Client: The target is a DUF1425 domain-containing protein from Opitutae.

Target sequence: MKPNLWLILLASAALAGCATPFRAPEDVSHIKLDTADSRLVRVEKVWLEGKQGHLAVRGYVLKRLNNDDTSGTHLDVTLFDADGRVLRSTVEHFEPRRIPPRFRRPHSASYRVMLDPLPVGTVRIEVRAHEGHHF

Starting antibody Fv: VH: QVQLVQSGAEVKKPGASVKVSCKASGYTDTDRGIHWVRQAPGQGLEWMGYIVPGIGYTKYNEKFKGKATMTSDTSASTAYMELSSLRSDDTAVYYCARASPSRGGFFAYWGQGTTVTVSS VL: DIVMTQSPSTLSASVGDRVTITCKASQSISNELAWYQQKPGKAPKLLISDASSLQSGVPSRFSGSGSGTEFTLTISSLQPDDFATYFCQQYYSSDRTFGQGTKLEIK

Backbone model:
């Protein structure tokens, strides 16, 4: 009956040590998830996942151009507060790094980025594909 | 070019409620918060919380939970703050404020303030 | 909550004086501190962000310094327009807090 009730179970690992599962607060449902494509890669889907007290952002990516090598493409995962301040920024990778042509399987890649601990005040997460290295 | 224009002064009796508005222009990003700041007569500034209009997410200073309710109308580019169960110590000037588009945390833009007076 | 303590609470000075206002944080806030000027009946006006970055249009006689727990606002040569109340504000935490204010009065 509760259709969007991913009861993200995060026990406070920082307070209770590592013996208890980490449970994310229920207010993580408010986090806006944004994507940005690169020339070579489309960030197709993004969602939040809680498992065993750990919060992660996950999703899939697709190759935009069949003949291009995606092994140099990475994902910039950026967490923002309500004012647009960057609370965290990491460079992540999808797997497989070389995305097969559309007629092969798998023709997509996936990513899973651990968010623990989630910075207080996070309201938006952006997963941006990028074929470069300058900020 | 960026402006925050607030509704006019209000005089209320104890126990009533009041809803203050803050209309934004020139800076329409709905993914950024509109903050509310209180200043009681002769006193300093107190951050009350924010609303992120495009998301509908609110964060309140613990002091004002149950007193203040923040809402928005993104089609009107307007944020609202309602104060309930007014008491004489709710008499204050209430500001809306916003960070710049490039840097957050501090408030580059302020409304003119709305004076709320609560008297018997 | 991060408590911001300003000193002095009131400061009397003459045009041309160099004045310093201090803001102390109850814990380290790195450089995430802003200074505001407020005149009676008006909204606060941002002067300085990130402890030392002067806002566009703010006169260069205003400067800020500090990091961690101690911060200063300095006005190198007071002008008549500078008599106002000054507030510091931290944004290291999402729960913003302000100092209690320093009223700068003409003497």
């Amino acid at each position: 009956m509760k259709p969007n009730l991913w009861l993200i179970l995060l026990a406070s690992a920082a307070l209770a040590g590592c013996a208890t599962p980490f449970r994310a607060p229920e207010d993580v449902s408010h986090i806006k998830l944004d994507t940005a494509d690169s020339r070579l890669v489309r960030v197709e889907k993004v969602w939040l996942e809680g498992k065993q007290g750990h919060l992660a952002v996950r999703g899939y990516v697709l190759k935009r151009l069949n003949n291009d090598d995606t092994s140099g493409t990475h994902l910039d995962v950026t967490l923002f507060d309500a004012d647009g301040r960057v609370l965290r920024s990491t460079v992540e990778h999808f797997e497989p790094r070389r995305i097969p042509p559309r007629f092969r399987r798998p023709h997509s890649a996936s990513y899973r980025v651990m968010l623990d601990p989630l910075p207080v005040g996070t309201v938006r997460i952006e997963v941006r594909a990028h074929e470069g290295h300058h900020f | 070019q960026v402006q925050l224009v607030q509704s006019g002064a209000e005089v209320k009796k104890p126990g009533a409620s009041v809803k203050v508005s803050c209309k934004a222009s020139g800076y329409t990003d709905t993914d950024r918060g509109i903050h509310w700041v209180r200043q009681a007569p002769g006193q300093g500034l107190e951050w009350m919380g924010y609303i992120v209009p495009g998301i509908g997410y609110t964060k309140y200073n613990e002091k004002f939970k149950g007193k203040a309710t923040m809402t928005s109308d993104t089609s009107a580019s307007t944020a609202y703050m309602e104060l309930s169960s007014l008491r004489s110590d709710d008499t204050a000037v209430y500001y809306c404020a916003r960070a710049s588009p490039s840097r957050g945390g501090f408030f580059a833009y302020w409304g003119q303030g709305t004076t709320v007076t609560v008297s018997s | 909550d991060i408590v911001m303590t300003q000193s002095p609470s009131t400061l009397s000075a003459s045009v041309g004086d160099r004045v310093t206002i201090t803001c102390k944080a109850s814990q380290s806030i790195s450089n995430e501190l802003a200074w505001y000027q407020q005149k009676p009946g008006k909204a606060p006006k941002l002067l300085i962000s990130d402890a030392s970055s002067l806002q566009s249009g703010v006169p260069s006689r205003f400067s800020g310094s500090g990091s961690g727990t101690e911060f200063t606002l300095t006005i190198s040569s007071l002008q008549p327009d500078d008599f106002a109340t000054y507030f510091c504000q931290q944004y290291y935490s999402s729960d913003r807090t302000f100092g209690q204010g320093t009223k700068l009065e003409i003497k």

Consultant: All the structures and binding effects we discuss come from computation rather than measurement.

Client: Numbering each chain sequentially, with H: for heavy and L: for light, H:Y57 in CDR-H2 rests against target H30 and V123. Does H:Y57->H push affinity up or down?

Consultant: Neither direction, the predictions suggest. Histidine keeps the contact with target H30 but loses V123, while H:D31 picks up target R124. A smaller aromatic ring seems adequate. The starting design remains the baseline.

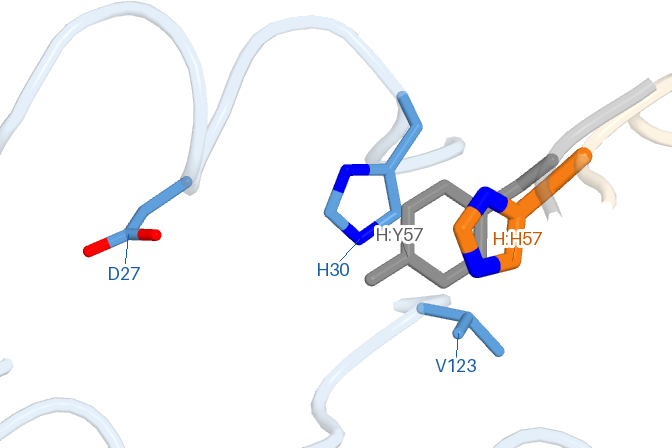
H:Y57->H beside target D27, H30 and V123, with the old side chain gray, the new one orange and target residues blue. Only one of the repeated predictions is pictured each time, with dashes for its possible hydrogen bonds; some don't hold up in repeat predictions, and the text doesn't count them.

Client: L:E32 in CDR-L1 forms a salt bridge with target R85. Is L:E32->A harmful or helpful?

Consultant: Neither, as modelled, so the baseline stands. Alanine makes no lasting target contact, and H:D31 again meets target R124. The bridge may add little, as is common for charge pairs that compete with water.

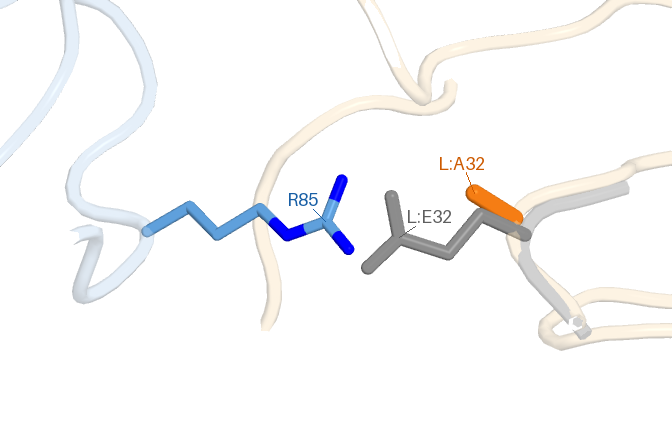
L:E32->A with target R85.

Client: H:G33 in CDR-H1 shares a backbone hydrogen bond with target A82, and H:A99 in CDR-H3 lies against target D83. Summarise the binding consequence of H:G33->S/H:A99->Y.

Consultant: Greatly reduced predicted binding. The mutant cannot be placed reliably on the target. Tyrosine may crowd the target loop carrying D83, but neither replacement can be blamed alone.

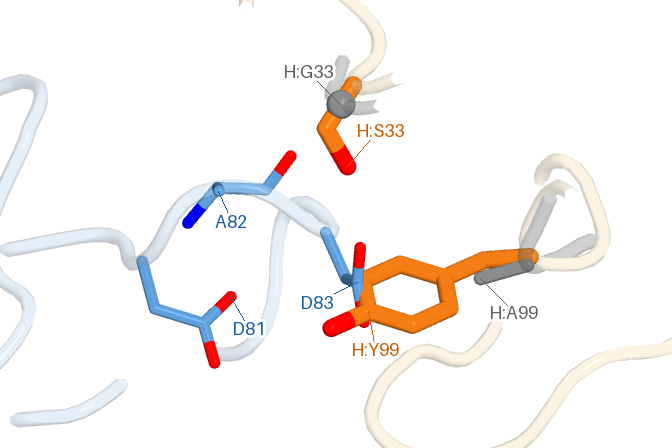
H:G33->S/H:A99->Y overlaid on the baseline pose, with target D81, A82 and D83.

Client: H:G105 in CDR-H3 hydrogen-bonds through its backbone to target D83, as H:G33 does to target A82. What consequence does H:G33->K/H:G105->K have?

Consultant: Computed binding becomes far weaker, and no dependable arrangement emerges. Although lysines could complement the target's aspartates, one or both may be too long for where the backbones approach so closely.

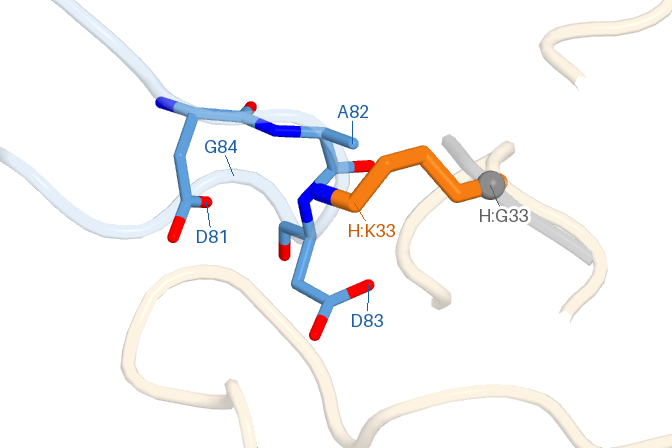
H:G33->K overlaid on the baseline pose, with target D81, A82, D83 and G84.

Client: I'd welcome your opinion on H:G33->F alone, at that backbone link to target A82. Does affinity go up or down?

Consultant: Sharply down, by prediction. The docking is too uncertain to read contacts from, but a bulky ring probably cannot fit without pushing the paired backbones apart.

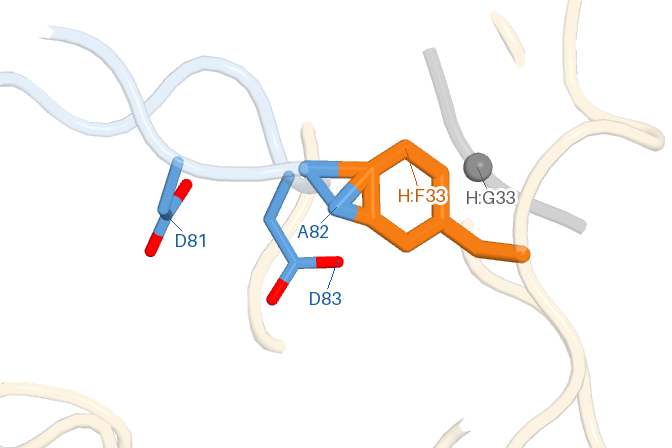
H:G33->F with target D81, A82 and D83.

Client: H:R32 in CDR-H1 hydrogen-bonds to the backbone of target D83 and lies along D83 and G84. L:S53 in CDR-L2 has no regular target partner. Is H:R32->S/L:S53->T harmful or helpful?

Consultant: Very harmful in the model, which finds no convincing complex. Losing arginine's hold on the loop is the likelier cause, though this pair doesn't separate the replacements.

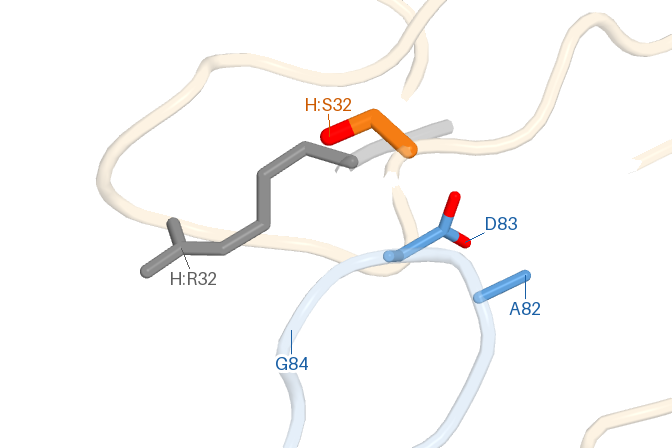
H:R32->S with target A82, D83 and G84.

Client: Summarise the effect of H:R32->Q, changing only that arginine against target D83 and G84.

Consultant: Much reduced binding is expected, with the mutant's placement unresolved. Replacing the arginine is therefore damaging by itself. Glutamine can donate hydrogen bonds, but presumably lacks the reach or charge that suits this acidic loop.

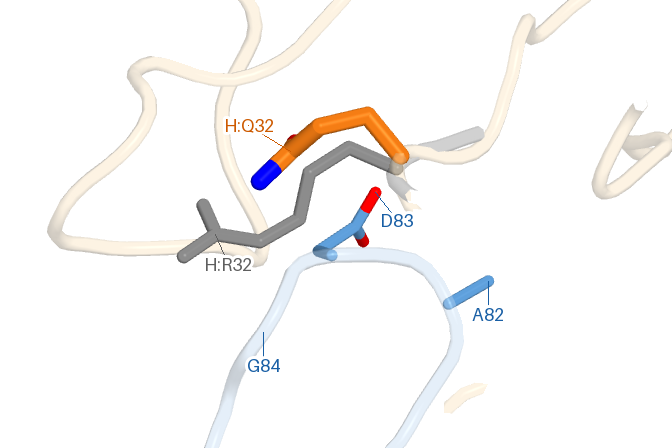
H:R32->Q with target A82, D83 and G84.

Client: What does H:Y57->V do to binding, given the tyrosine's contacts with target H30 and V123?

Consultant: Predicted binding becomes much weaker, leaving no trustworthy geometry. Since histidine is tolerated, I infer that a flat ring reaches target H30 in a way short, branched valine cannot.

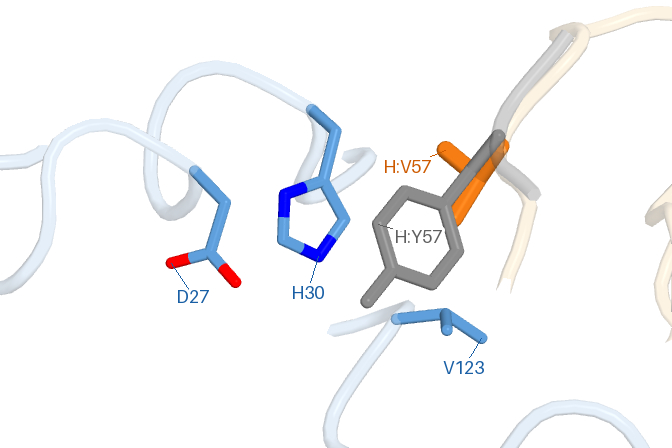
H:Y57->V overlaid on the baseline pose, with target D27, H30 and V123.

Client: Does H:G33->Q, at the glycine bonded to target A82, move affinity up or down?

Consultant: Far down, as computed, and the complex is poorly defined. Glutamine is flexible and polar yet fares like phenylalanine, which points to size as the problem.

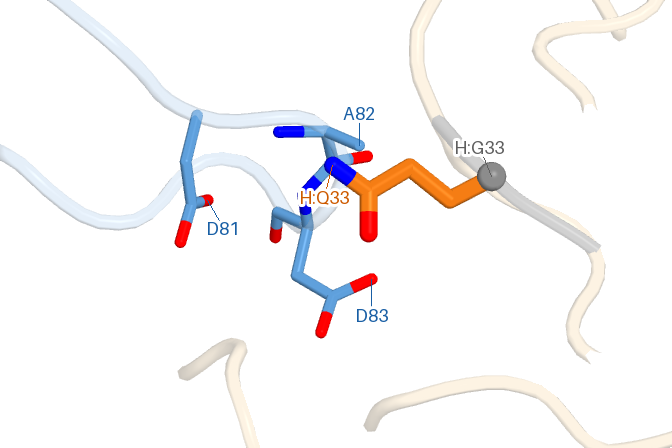
H:G33->Q overlaid on the baseline pose, with target D81, A82 and D83.

Client: H:G104 in CDR-H3 only grazes target D83 and R85. Is H:G104->K harmful or helpful?

Consultant: Severely harmful, according to the prediction. With no reliable structure, the cause is speculative: lysine might crowd the site, repel target R85 or disturb a turn that needs glycine.

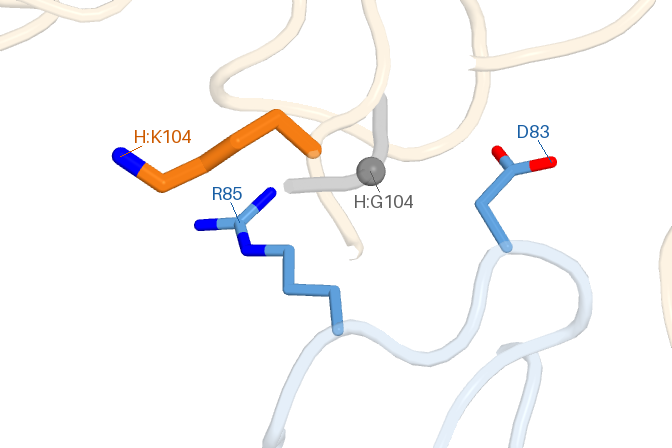
H:G104->K with target D83 and R85.

Client: Summarise the binding consequence of H:G33->A, again where the backbone pairs with target A82.

Consultant: Enhanced binding is predicted, and this mutant becomes the baseline. The backbone hydrogen bond survives, alanine now nestles against target A82, and H:D31 gains contact with target R124. A methyl group apparently fills a space too small for the bulkier replacements.

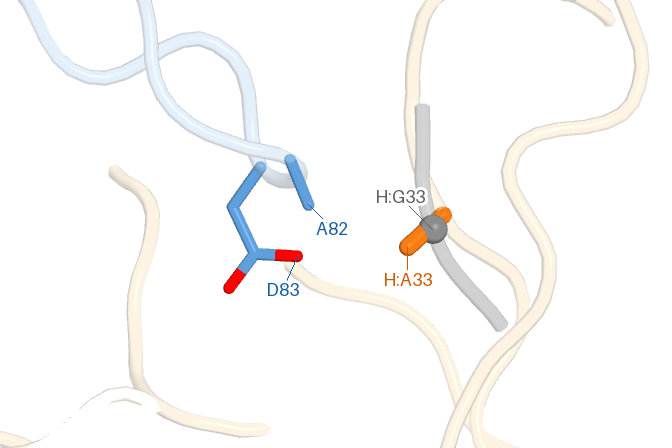
H:G33->A with target A82 and D83.

Client: H:I55 in CDR-H2 sits against target H30, K32 and V123. What consequence does H:I55->N have on this baseline?

Consultant: Essentially none; modelled binding is about the same, so isoleucine stays. Asparagine exchanges that packing for a hydrogen bond to the backbone of target H30, plausibly an even trade.

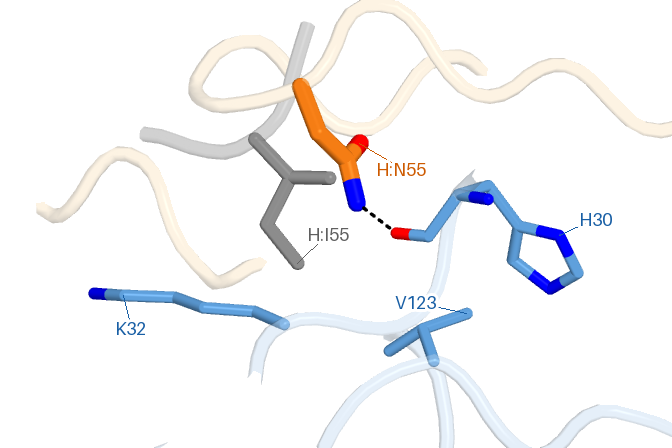
H:I55->N with target H30, K32 and V123.

Client: Its neighbour H:G54 has no persistent target contact. Does H:G54->S push affinity up or down?

Consultant: Up, in the prediction, so it joins H:G33->A in the baseline. Serine merely brushes target K32, and H:I55 loses its contact with target V123. Those contacts don't explain the gain; serine might steady CDR-H2.

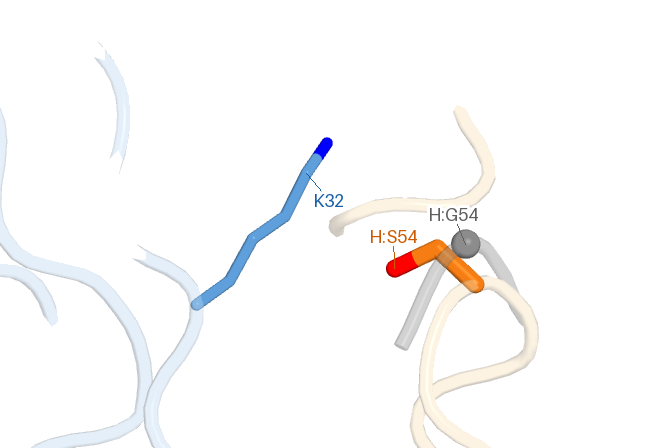
H:G54->S with target K32.

Client: H:R103 in CDR-H3 has no stable target partner, while the backbone of L:Y91 in CDR-L3 hydrogen-bonds to target R85. Is H:R103->S/L:Y91->G harmful or helpful?

Consultant: Helpful, as computed, and both are carried forward. H:S103 also lacks a steady partner, and L:G91 keeps the backbone bond to target R85. Meanwhile, target D83 loses its packing with H:A99 and its hydrogen bond with H:G105. The contacts offer no clear reason for the improvement. Less bulk or less positive charge might help, but neither replacement can be credited separately.

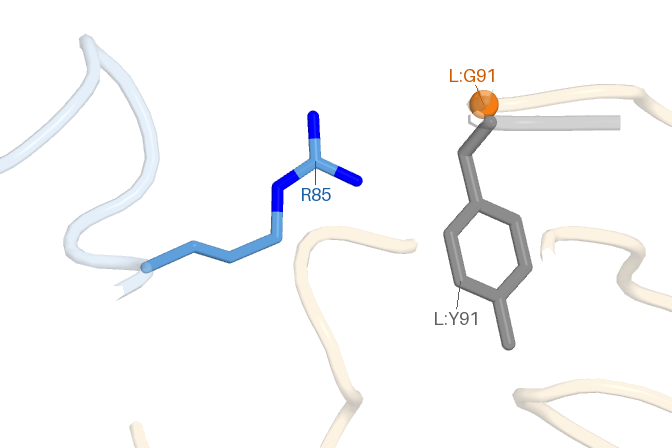
L:Y91->G with target R85.

Client: Which design is best overall?

Consultant: The one carrying H:G33->A/H:G54->S/H:R103->S/L:Y91->G. It is predicted to be far better than the start, with moderate confidence in its modelled interface.

Its sequence: VH: QVQLVQSGAEVKKPGASVKVSCKASGYTDTDRAIHWVRQAPGQGLEWMGYIVPSIGYTKYNEKFKGKATMTSDTSASTAYMELSSLRSDDTAVYYCARASPSSGGFFAYWGQGTTVTVSS VL: DIVMTQSPSTLSASVGDRVTITCKASQSISNELAWYQQKPGKAPKLLISDASSLQSGVPSRFSGSGSGTEFTLTISSLQPDDFATYFCQQGYSSDRTFGQGTKLEIK

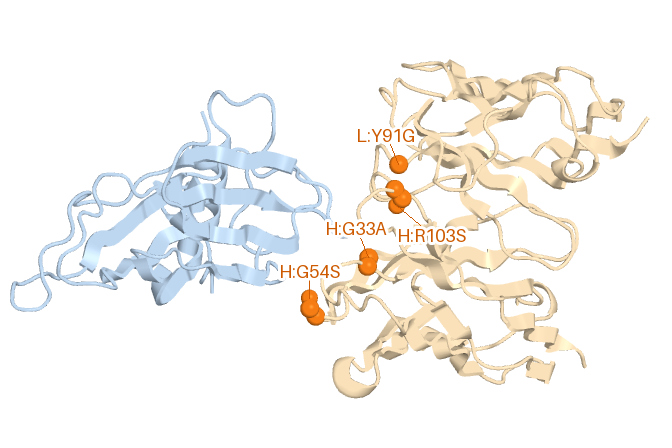
The whole final complex, with the target pale blue, the binder pale orange and side chains that differ from the start as orange spheres.

Client: What does this target want from a binder?

Consultant: The predictions favor a close fit around the target loop from A82 to R85. Target A82 takes a backbone bond and a small side chain from H:A33, with hydrophobic support from H:Y50 and H:V52. Target D83 is held by hydrogen-bond donors and positive charge: H:R32 at its backbone, H:H35, and a salt bridge from L:R96. Target R85 bonds to the backbone of L:G91, which needs no side chain for that role, while its bridge to L:E32 appears dispensable.

Beside the loop, acidic H:D31 pairs with target K32 and R124. An aromatic ring is favored at H:Y57, against target H30, and serine is preferred to glycine at H:S54. H:I55 can trade packing for a hydrogen bond.

The predictions argue against bulky side chains at H:A33, shorter neutral ones at H:R32, valine at H:Y57 and lysine at H:G104. Enlarging H:A99 or H:G105 is also suspect, though that evidence comes only from paired replacements.